Scientist: How does a nanobody grip a surface that mixes a helix bearing greasy and charged side chains with a strand offering backbone hydrogen bonds? The target is an HMA domain-containing protein from Prunus: MKQKITIEAQIQCDKCRSQAMKIAVAEDGVISVAFQGPNRDKMVITGDGVDAADMAKSLRKKLGYADLVSVEEITEKKA

The starting nanobody, numbered sequentially along its chain, is: QVQLVESGGGLVQAGGSLRLSCAASERTVDFLGMGWFRQAPGKEREFVAAIRQLFGDTDYADSVKGRFTISRDNNKNTISLQMNSLKPEDTAVYYCAATNLVRLTGDEEDYAHWGQGTQVTVSS

In silico complex, binder last:
Amino acid sequence: MKQKITIEAQIQCDKCRSQAMKIAVAEDGVISVAFQGPNRDKMVITGDGVDAADMAKSLRKKLGYADLVSVEEITEKKA
Amino acid sequence: QVQLVESGGGLVQAGGSLRLSCAASERTVDFLGMGWFRQAPGKEREFVAAIRQLFGDTDYADSVKGRFTISRDNNKNTISLQMNSLKPEDTAVYYCAATNLVRLTGDEEDYAHWGQGTQVTVSS
């Protein structure tokens, strides 16, 4: 139900990063968005009932490259 | 590791103004939200102001509405708190905090990253 989604995307500028954030937060169920990795090109999203495949498609359409690396279930008791 | 560094604190007369700033150090990390909290001697830490970077929307504690303004530099990972019409009751250590949560929030538990604080003292 609750998920941790990792997407690698082609993010090479602050404008691209802001666009990626806007796309991610527009998906239903998104709780948090952060960037990780040495180049800050890994998006780590947590959410509840998020359509990770649709998110990756939306990011790919805007950014040219987006790869859904993983979707992990989170078993946390409190938000 | 992300570190937040506050600056701009000091001593000011009642009715005066101060501008606090908060910058991220060591790593450039984009946060979805940032905020200010404060803790007066002998009191619990309380919410002051928050901003969401993507949408620019803000929220304020009732005690500071109309006097304090939180803002962000769009080209920097920094925020500021303009504090006008300062009162002795505003005396506290002011903390900058950051969150990756999408929602605009005044709950300190929602903030994962914290600064060390800067002292603001308002004399009567």

Colleague: None of these binders has been made or assayed; structures and outcomes alike are computed. The target's helix presents Arg17, Ser18, Met21, Lys22 and Val25, and its strand runs from Ile31 to Phe35. Every substitution is in the binder.

Scientist: Take leucine 32 to proline, glutamine 53 to leucine and glutamate 109 to serine. Only Leu32, in CDR1, touches the target, at Met21, Val25 and Val33. How does affinity compare with the start?

Colleague: It is predicted to be higher, so all three carry forward. Pro32 touches only Met21; the other two make no lasting contact. The binder's Thr28 gains a backbone hydrogen bond to Arg17, while its Asp30 loses a salt bridge to Arg40. Proline may stiffen the loop, but no substitution can be credited alone.

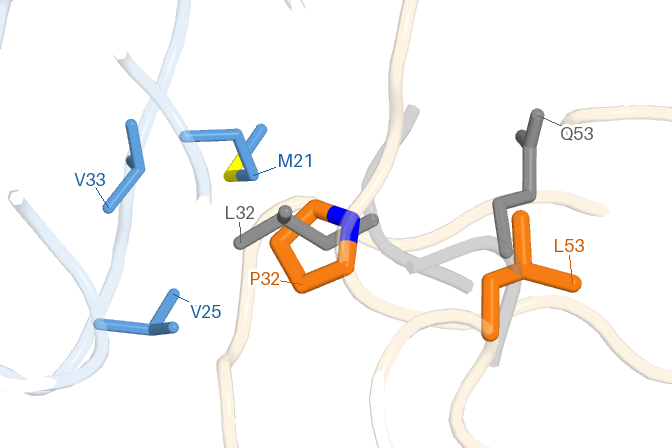
Leucine 32 to proline and glutamine 53 to leucine, with target Met21, Val25 and Val33; old side chains are gray, new ones orange and target residues blue. In every panel, a dashed line is a polar contact in that particular model; the text follows the consensus of the predictions, so the two can differ.

Scientist: In CDR3, Asn100 pairs backbones with target Val33 and rests against Val33 and Ala34. True or false: asparagine 100 to arginine costs binding.

Colleague: True, the prediction is weaker. The backbone bond survives, but Val33 packing and the Thr28 bond go, although the binder's Arg27 reaches Asp14. A long, charged side chain may suit this strand poorly.

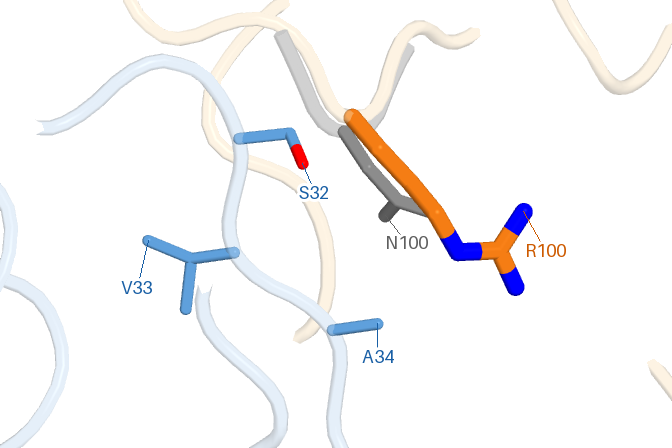
Asparagine 100 to arginine, with target Ser32, Val33 and Ala34.

Scientist: Is binding enhanced by phenylalanine 31 to leucine, leucine 54 to aspartate and valine 102 to methionine? Phe31 grazes Met21, CDR2's Leu54 contacts Lys22 and Val25, and Val102 packs against Val25 and Val30 through Ser32, pairing backbones with Ile31.

Colleague: No, predicted binding falls sharply, with no reliable pose. Charge beside Val25 or a longer side chain at 102 could each disrupt nonpolar packing.

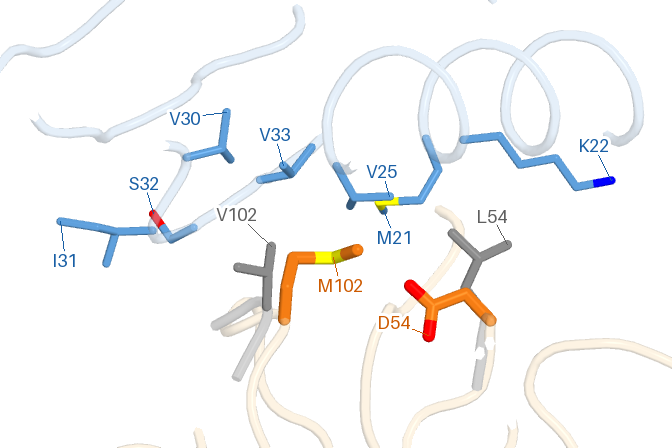
Valine 102 to methionine and leucine 54 to aspartate, overlaid on the earlier pose, with target Met21, Lys22, Val25 and Val30 through Val33.

Scientist: How do leucine 54 to arginine, asparagine 100 to aspartate and leucine 101 to valine compare? Leu54 lies on the helix, Asn100 on the strand, and Leu101 against target Ile31.

Colleague: They fall far short in the prediction, and the placement is uncertain. Two new charges near nonpolar surface are plausible causes.

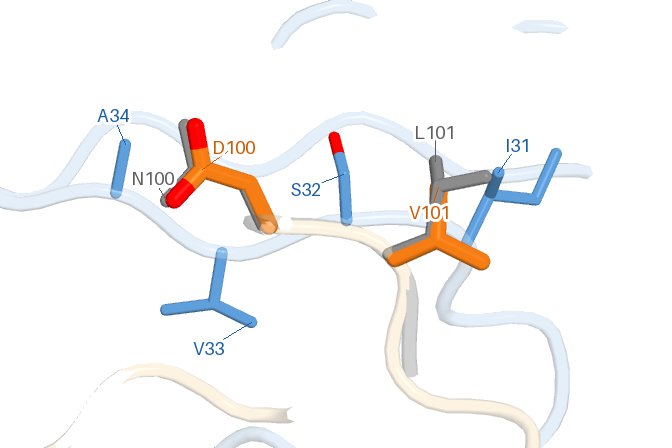
Asparagine 100 to aspartate and leucine 101 to valine, with target Ile31 through Ala34.

Scientist: Asp30 now hydrogen-bonds to the backbone of target Ser18. True or false: aspartate 30 to asparagine, with asparagine 100 to arginine and leucine 101 to methionine along the strand, loses binding.

Colleague: True, as modelled. Asn30 lies against Phe35 instead, Met101 retains Ile31, and Arg100 again loses Val33 packing. Since arginine hurts alone, it may suffice to explain this.

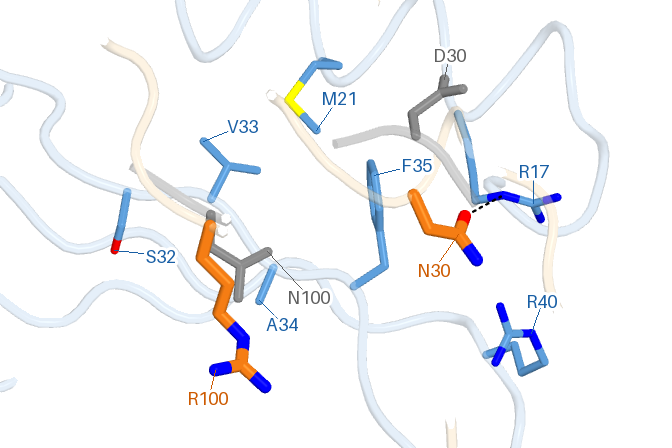
Asparagine 100 to arginine and aspartate 30 to asparagine, with target Arg17, Met21, Ser32 through Phe35, and Arg40.

Scientist: Do valine 29 to aspartate, aspartate 57 to threonine and leucine 101 to asparagine enhance binding? Val29 brushes Arg40, Asp57 has no stable contact, and Leu101 covers Ile31.

Colleague: No, predicted binding diminishes. Neither Asp29 nor Thr57 engages the target, Asn101 only skims Ile31 and Ser32, and the Thr28 bond disappears. Losing nonpolar cover on Ile31 may contribute.

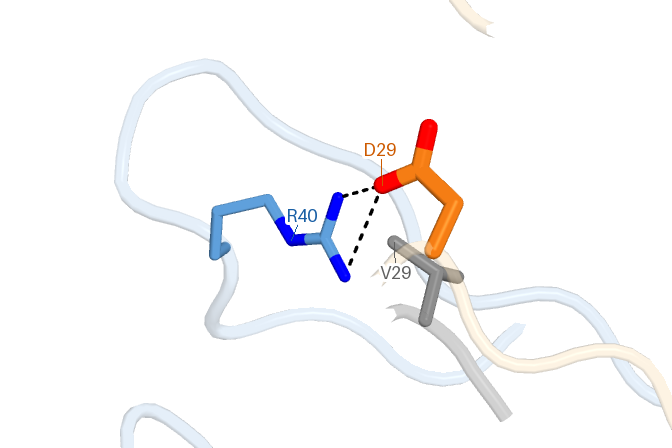
Valine 29 to aspartate, with target Arg40.

Scientist: How about arginine 27 to serine, asparagine 100 to glycine and leucine 101 to glycine? Arg27 has no consistent partner; the others line the strand.

Colleague: Predicted affinity is far lower, and no convincing pose emerges. Adjacent glycines remove packing and may leave CDR3 too floppy.

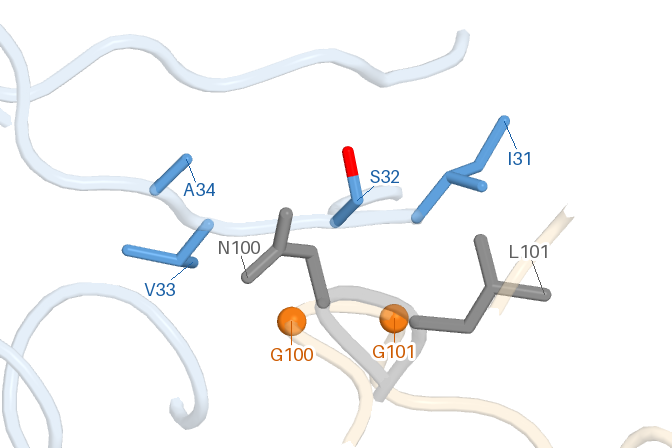
Asparagine 100 and leucine 101 to glycine, with target Ile31 through Ala34.

Scientist: True or false: threonine 28 to asparagine, aspartate 30 to glutamine and asparagine 100 to glutamine cost binding. The originals hydrogen-bond to Arg17, Ser18 and Val33, respectively.

Colleague: True, the computed loss is large. Yet Asn28 bonds to Arg40, Gln30 touches Arg17, Met21 and Phe35, and Gln100 keeps the Val33 bond and Ala34 contact. The contacts don't readily explain so large a drop.

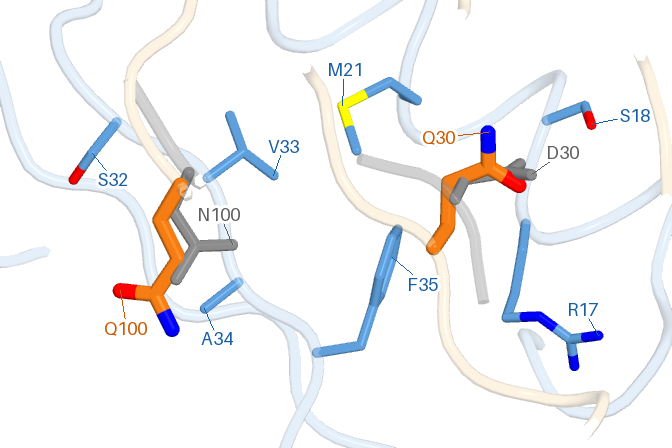
Asparagine 100 and aspartate 30 to glutamine, with target Arg17, Ser18, Met21 and Ser32 through Phe35.

Scientist: Pro32 sits against Met21. Does proline 32 to tryptophan enhance binding?

Colleague: No, predicted binding drops steeply, without a dependable pose. The indole ring is probably too bulky here.

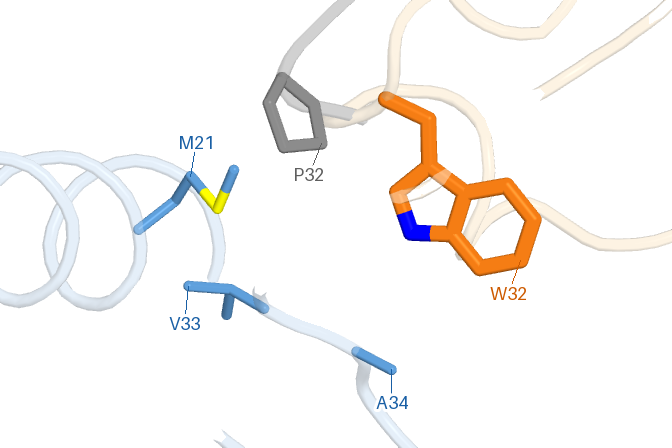
Proline 32 to tryptophan, with target Met21, Val33 and Ala34.

Scientist: How does asparagine 100 to valine, facing Val33 and Ala34, compare with the best design so far?

Colleague: It is a close match in the prediction, and isn't carried forward. Val100 touches Ser32 and Ala34 and keeps the Val33 backbone bond, suggesting the amide side chain is dispensable.

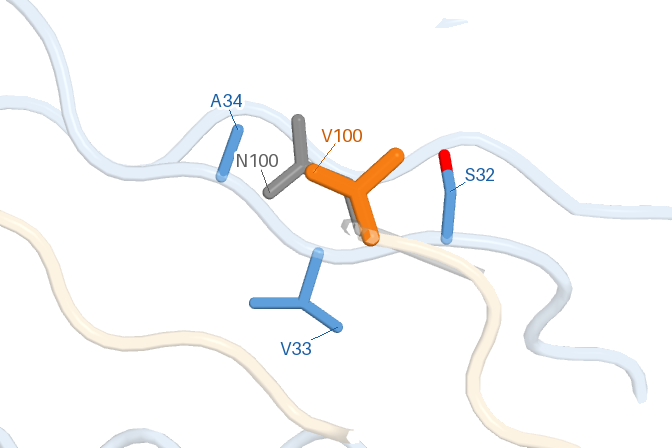
Asparagine 100 to valine, with target Ser32, Val33 and Ala34.

Scientist: True or false: proline 32 to arginine, beside Met21, costs binding.

Colleague: True, the predicted loss is severe and the pose unresolved. Together with tryptophan, this suggests little room for large side chains.

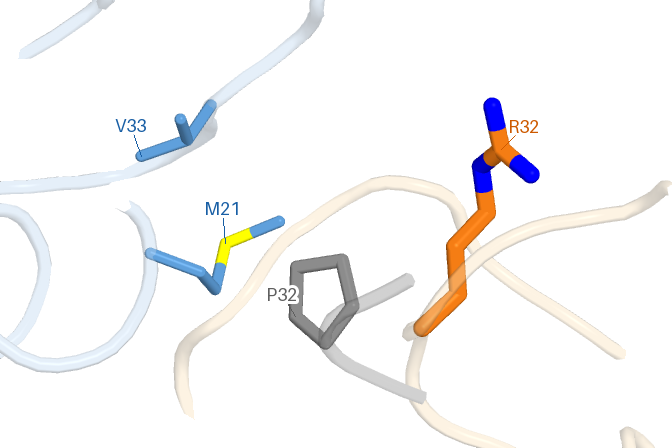
Proline 32 to arginine, with target Met21 and Val33.

Scientist: Is binding enhanced by leucine 54 to glycine, phenylalanine 55 to leucine and leucine 101 to arginine? Leu54 and Phe55 both touch Val25, and Leu101 touches Ile31.

Colleague: No, it is predicted to weaken. Arg101 still reaches Ile31, but Gly54 and Leu55 let go of the helix, the likelier cause.

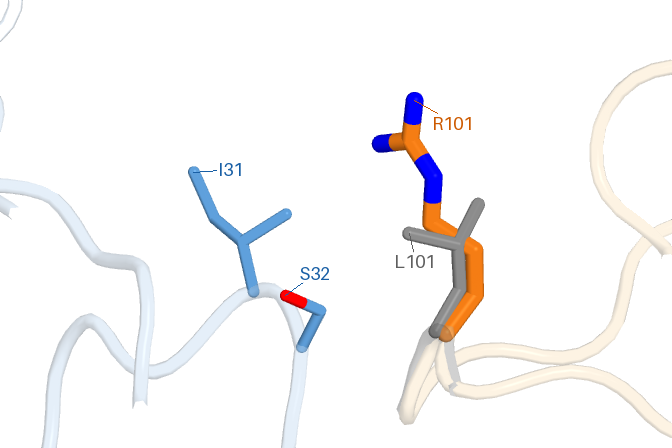
Leucine 101 to arginine, with target Ile31 and Ser32.

Scientist: How do aspartate 30 to glutamine, phenylalanine 31 to aspartate and proline 32 to leucine compare? The originals meet the helix at Ser18 and Met21.

Colleague: They fall well below the best design so far in predicted affinity, with no trustworthy pose. Leu32 is accommodated in the starting design, so suspicion falls more on the other two.

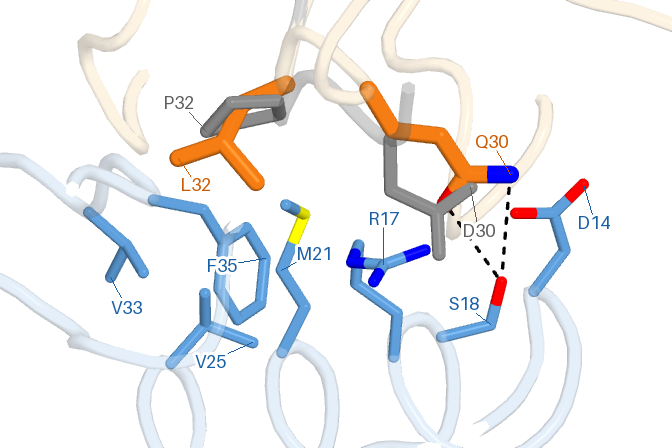
Aspartate 30 to glutamine and proline 32 to leucine, with target Asp14, Arg17, Ser18, Met21, Val25, Val33 and Phe35.

Scientist: True or false: valine 29 to alanine near Arg40, leucine 54 to proline at Lys22 and Val25, and asparagine 100 to glycine at Val33 and Ala34 cost binding.

Colleague: False; predicted binding holds about level, so the best design so far stands. Ala29 loses contact and the Thr28 bond goes, but Pro54 meets Met21, Asp30 meets Phe35, and Gly100 keeps the Val33 bond. Position 100 apparently works mainly through its backbone.

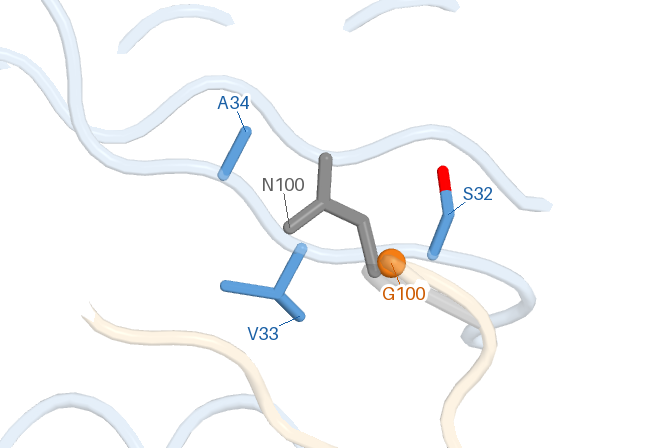
Asparagine 100 to glycine, with target Ser32, Val33 and Ala34.

Scientist: Does leucine 54 to valine, against Lys22 and Val25, enhance binding?

Colleague: Yes, greatly in the prediction, and it carries forward. Val54 keeps both contacts and adds Met21. Arg27 gains a backbone hydrogen bond to Arg17 and Asp30 meets Phe35, although Asn100 loses its packing. Valine's branched shape may seat the loops better on the helix.

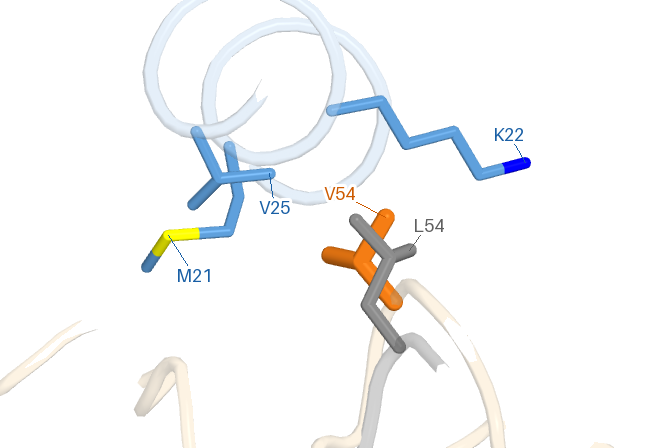
Leucine 54 to valine, with target Met21, Lys22 and Val25.

Scientist: Val54 spans Met21, Lys22 and Val25. How does valine 54 to tyrosine compare?

Colleague: Predicted affinity is about equal, so valine stays. Tyr54 trades Val25 for Ser18, Pro32 picks up Val25, Asp30 touches Met21, and the Thr28 bond is lost. Covering Met21 and Lys22 may matter more than being small.

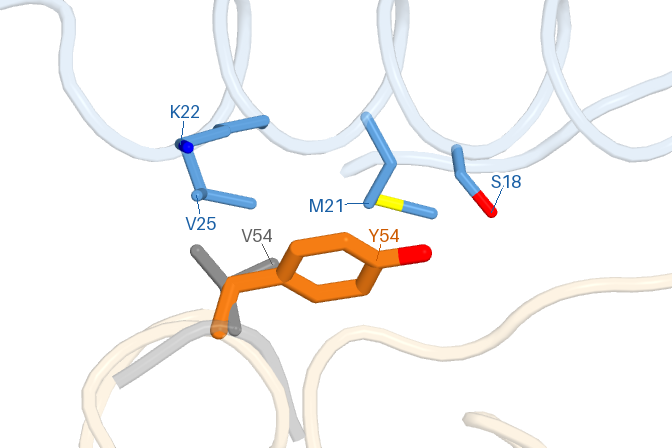
Valine 54 to tyrosine, with target Ser18, Met21, Lys22 and Val25.

Scientist: Which design is best overall?

Colleague: The one with Pro32, Leu53, Val54 and Ser109, predicted to bind far better than the start, with a confidently modelled interface: QVQLVESGGGLVQAGGSLRLSCAASERTVDFPGMGWFRQAPGKEREFVAAIRLVFGDTDYADSVKGRFTISRDNNKNTISLQMNSLKPEDTAVYYCAATNLVRLTGDESDYAHWGQGTQVTVSS

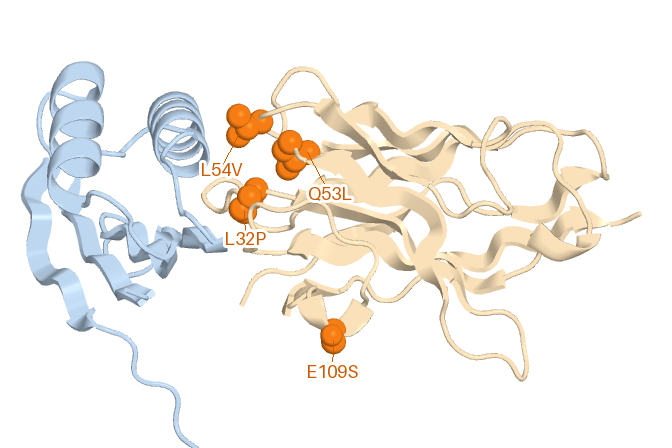
The final complex, with the target pale blue, the binder pale orange and side chains differing from the start as orange spheres.

Scientist: What does this target want from a binder?

Colleague: The predictions favor nonpolar cover on its Met21 and Val25, from a compact residue such as proline at binder position 32, valine or tyrosine at 54, and the retained Phe55. Along the strand, they favor backbone pairing from Val102 to Ile31 and from position 100 to Val33, with asparagine or valine at 100 serving equally. Binder Arg27 and Thr28 add backbone bonds to Arg17, and Asp30 rests on Phe35. They disfavor tryptophan or arginine at 32 and arginine at 100. Charge at 54 and paired glycines in CDR3 also look unfavorable, though these appear only alongside other substitutions.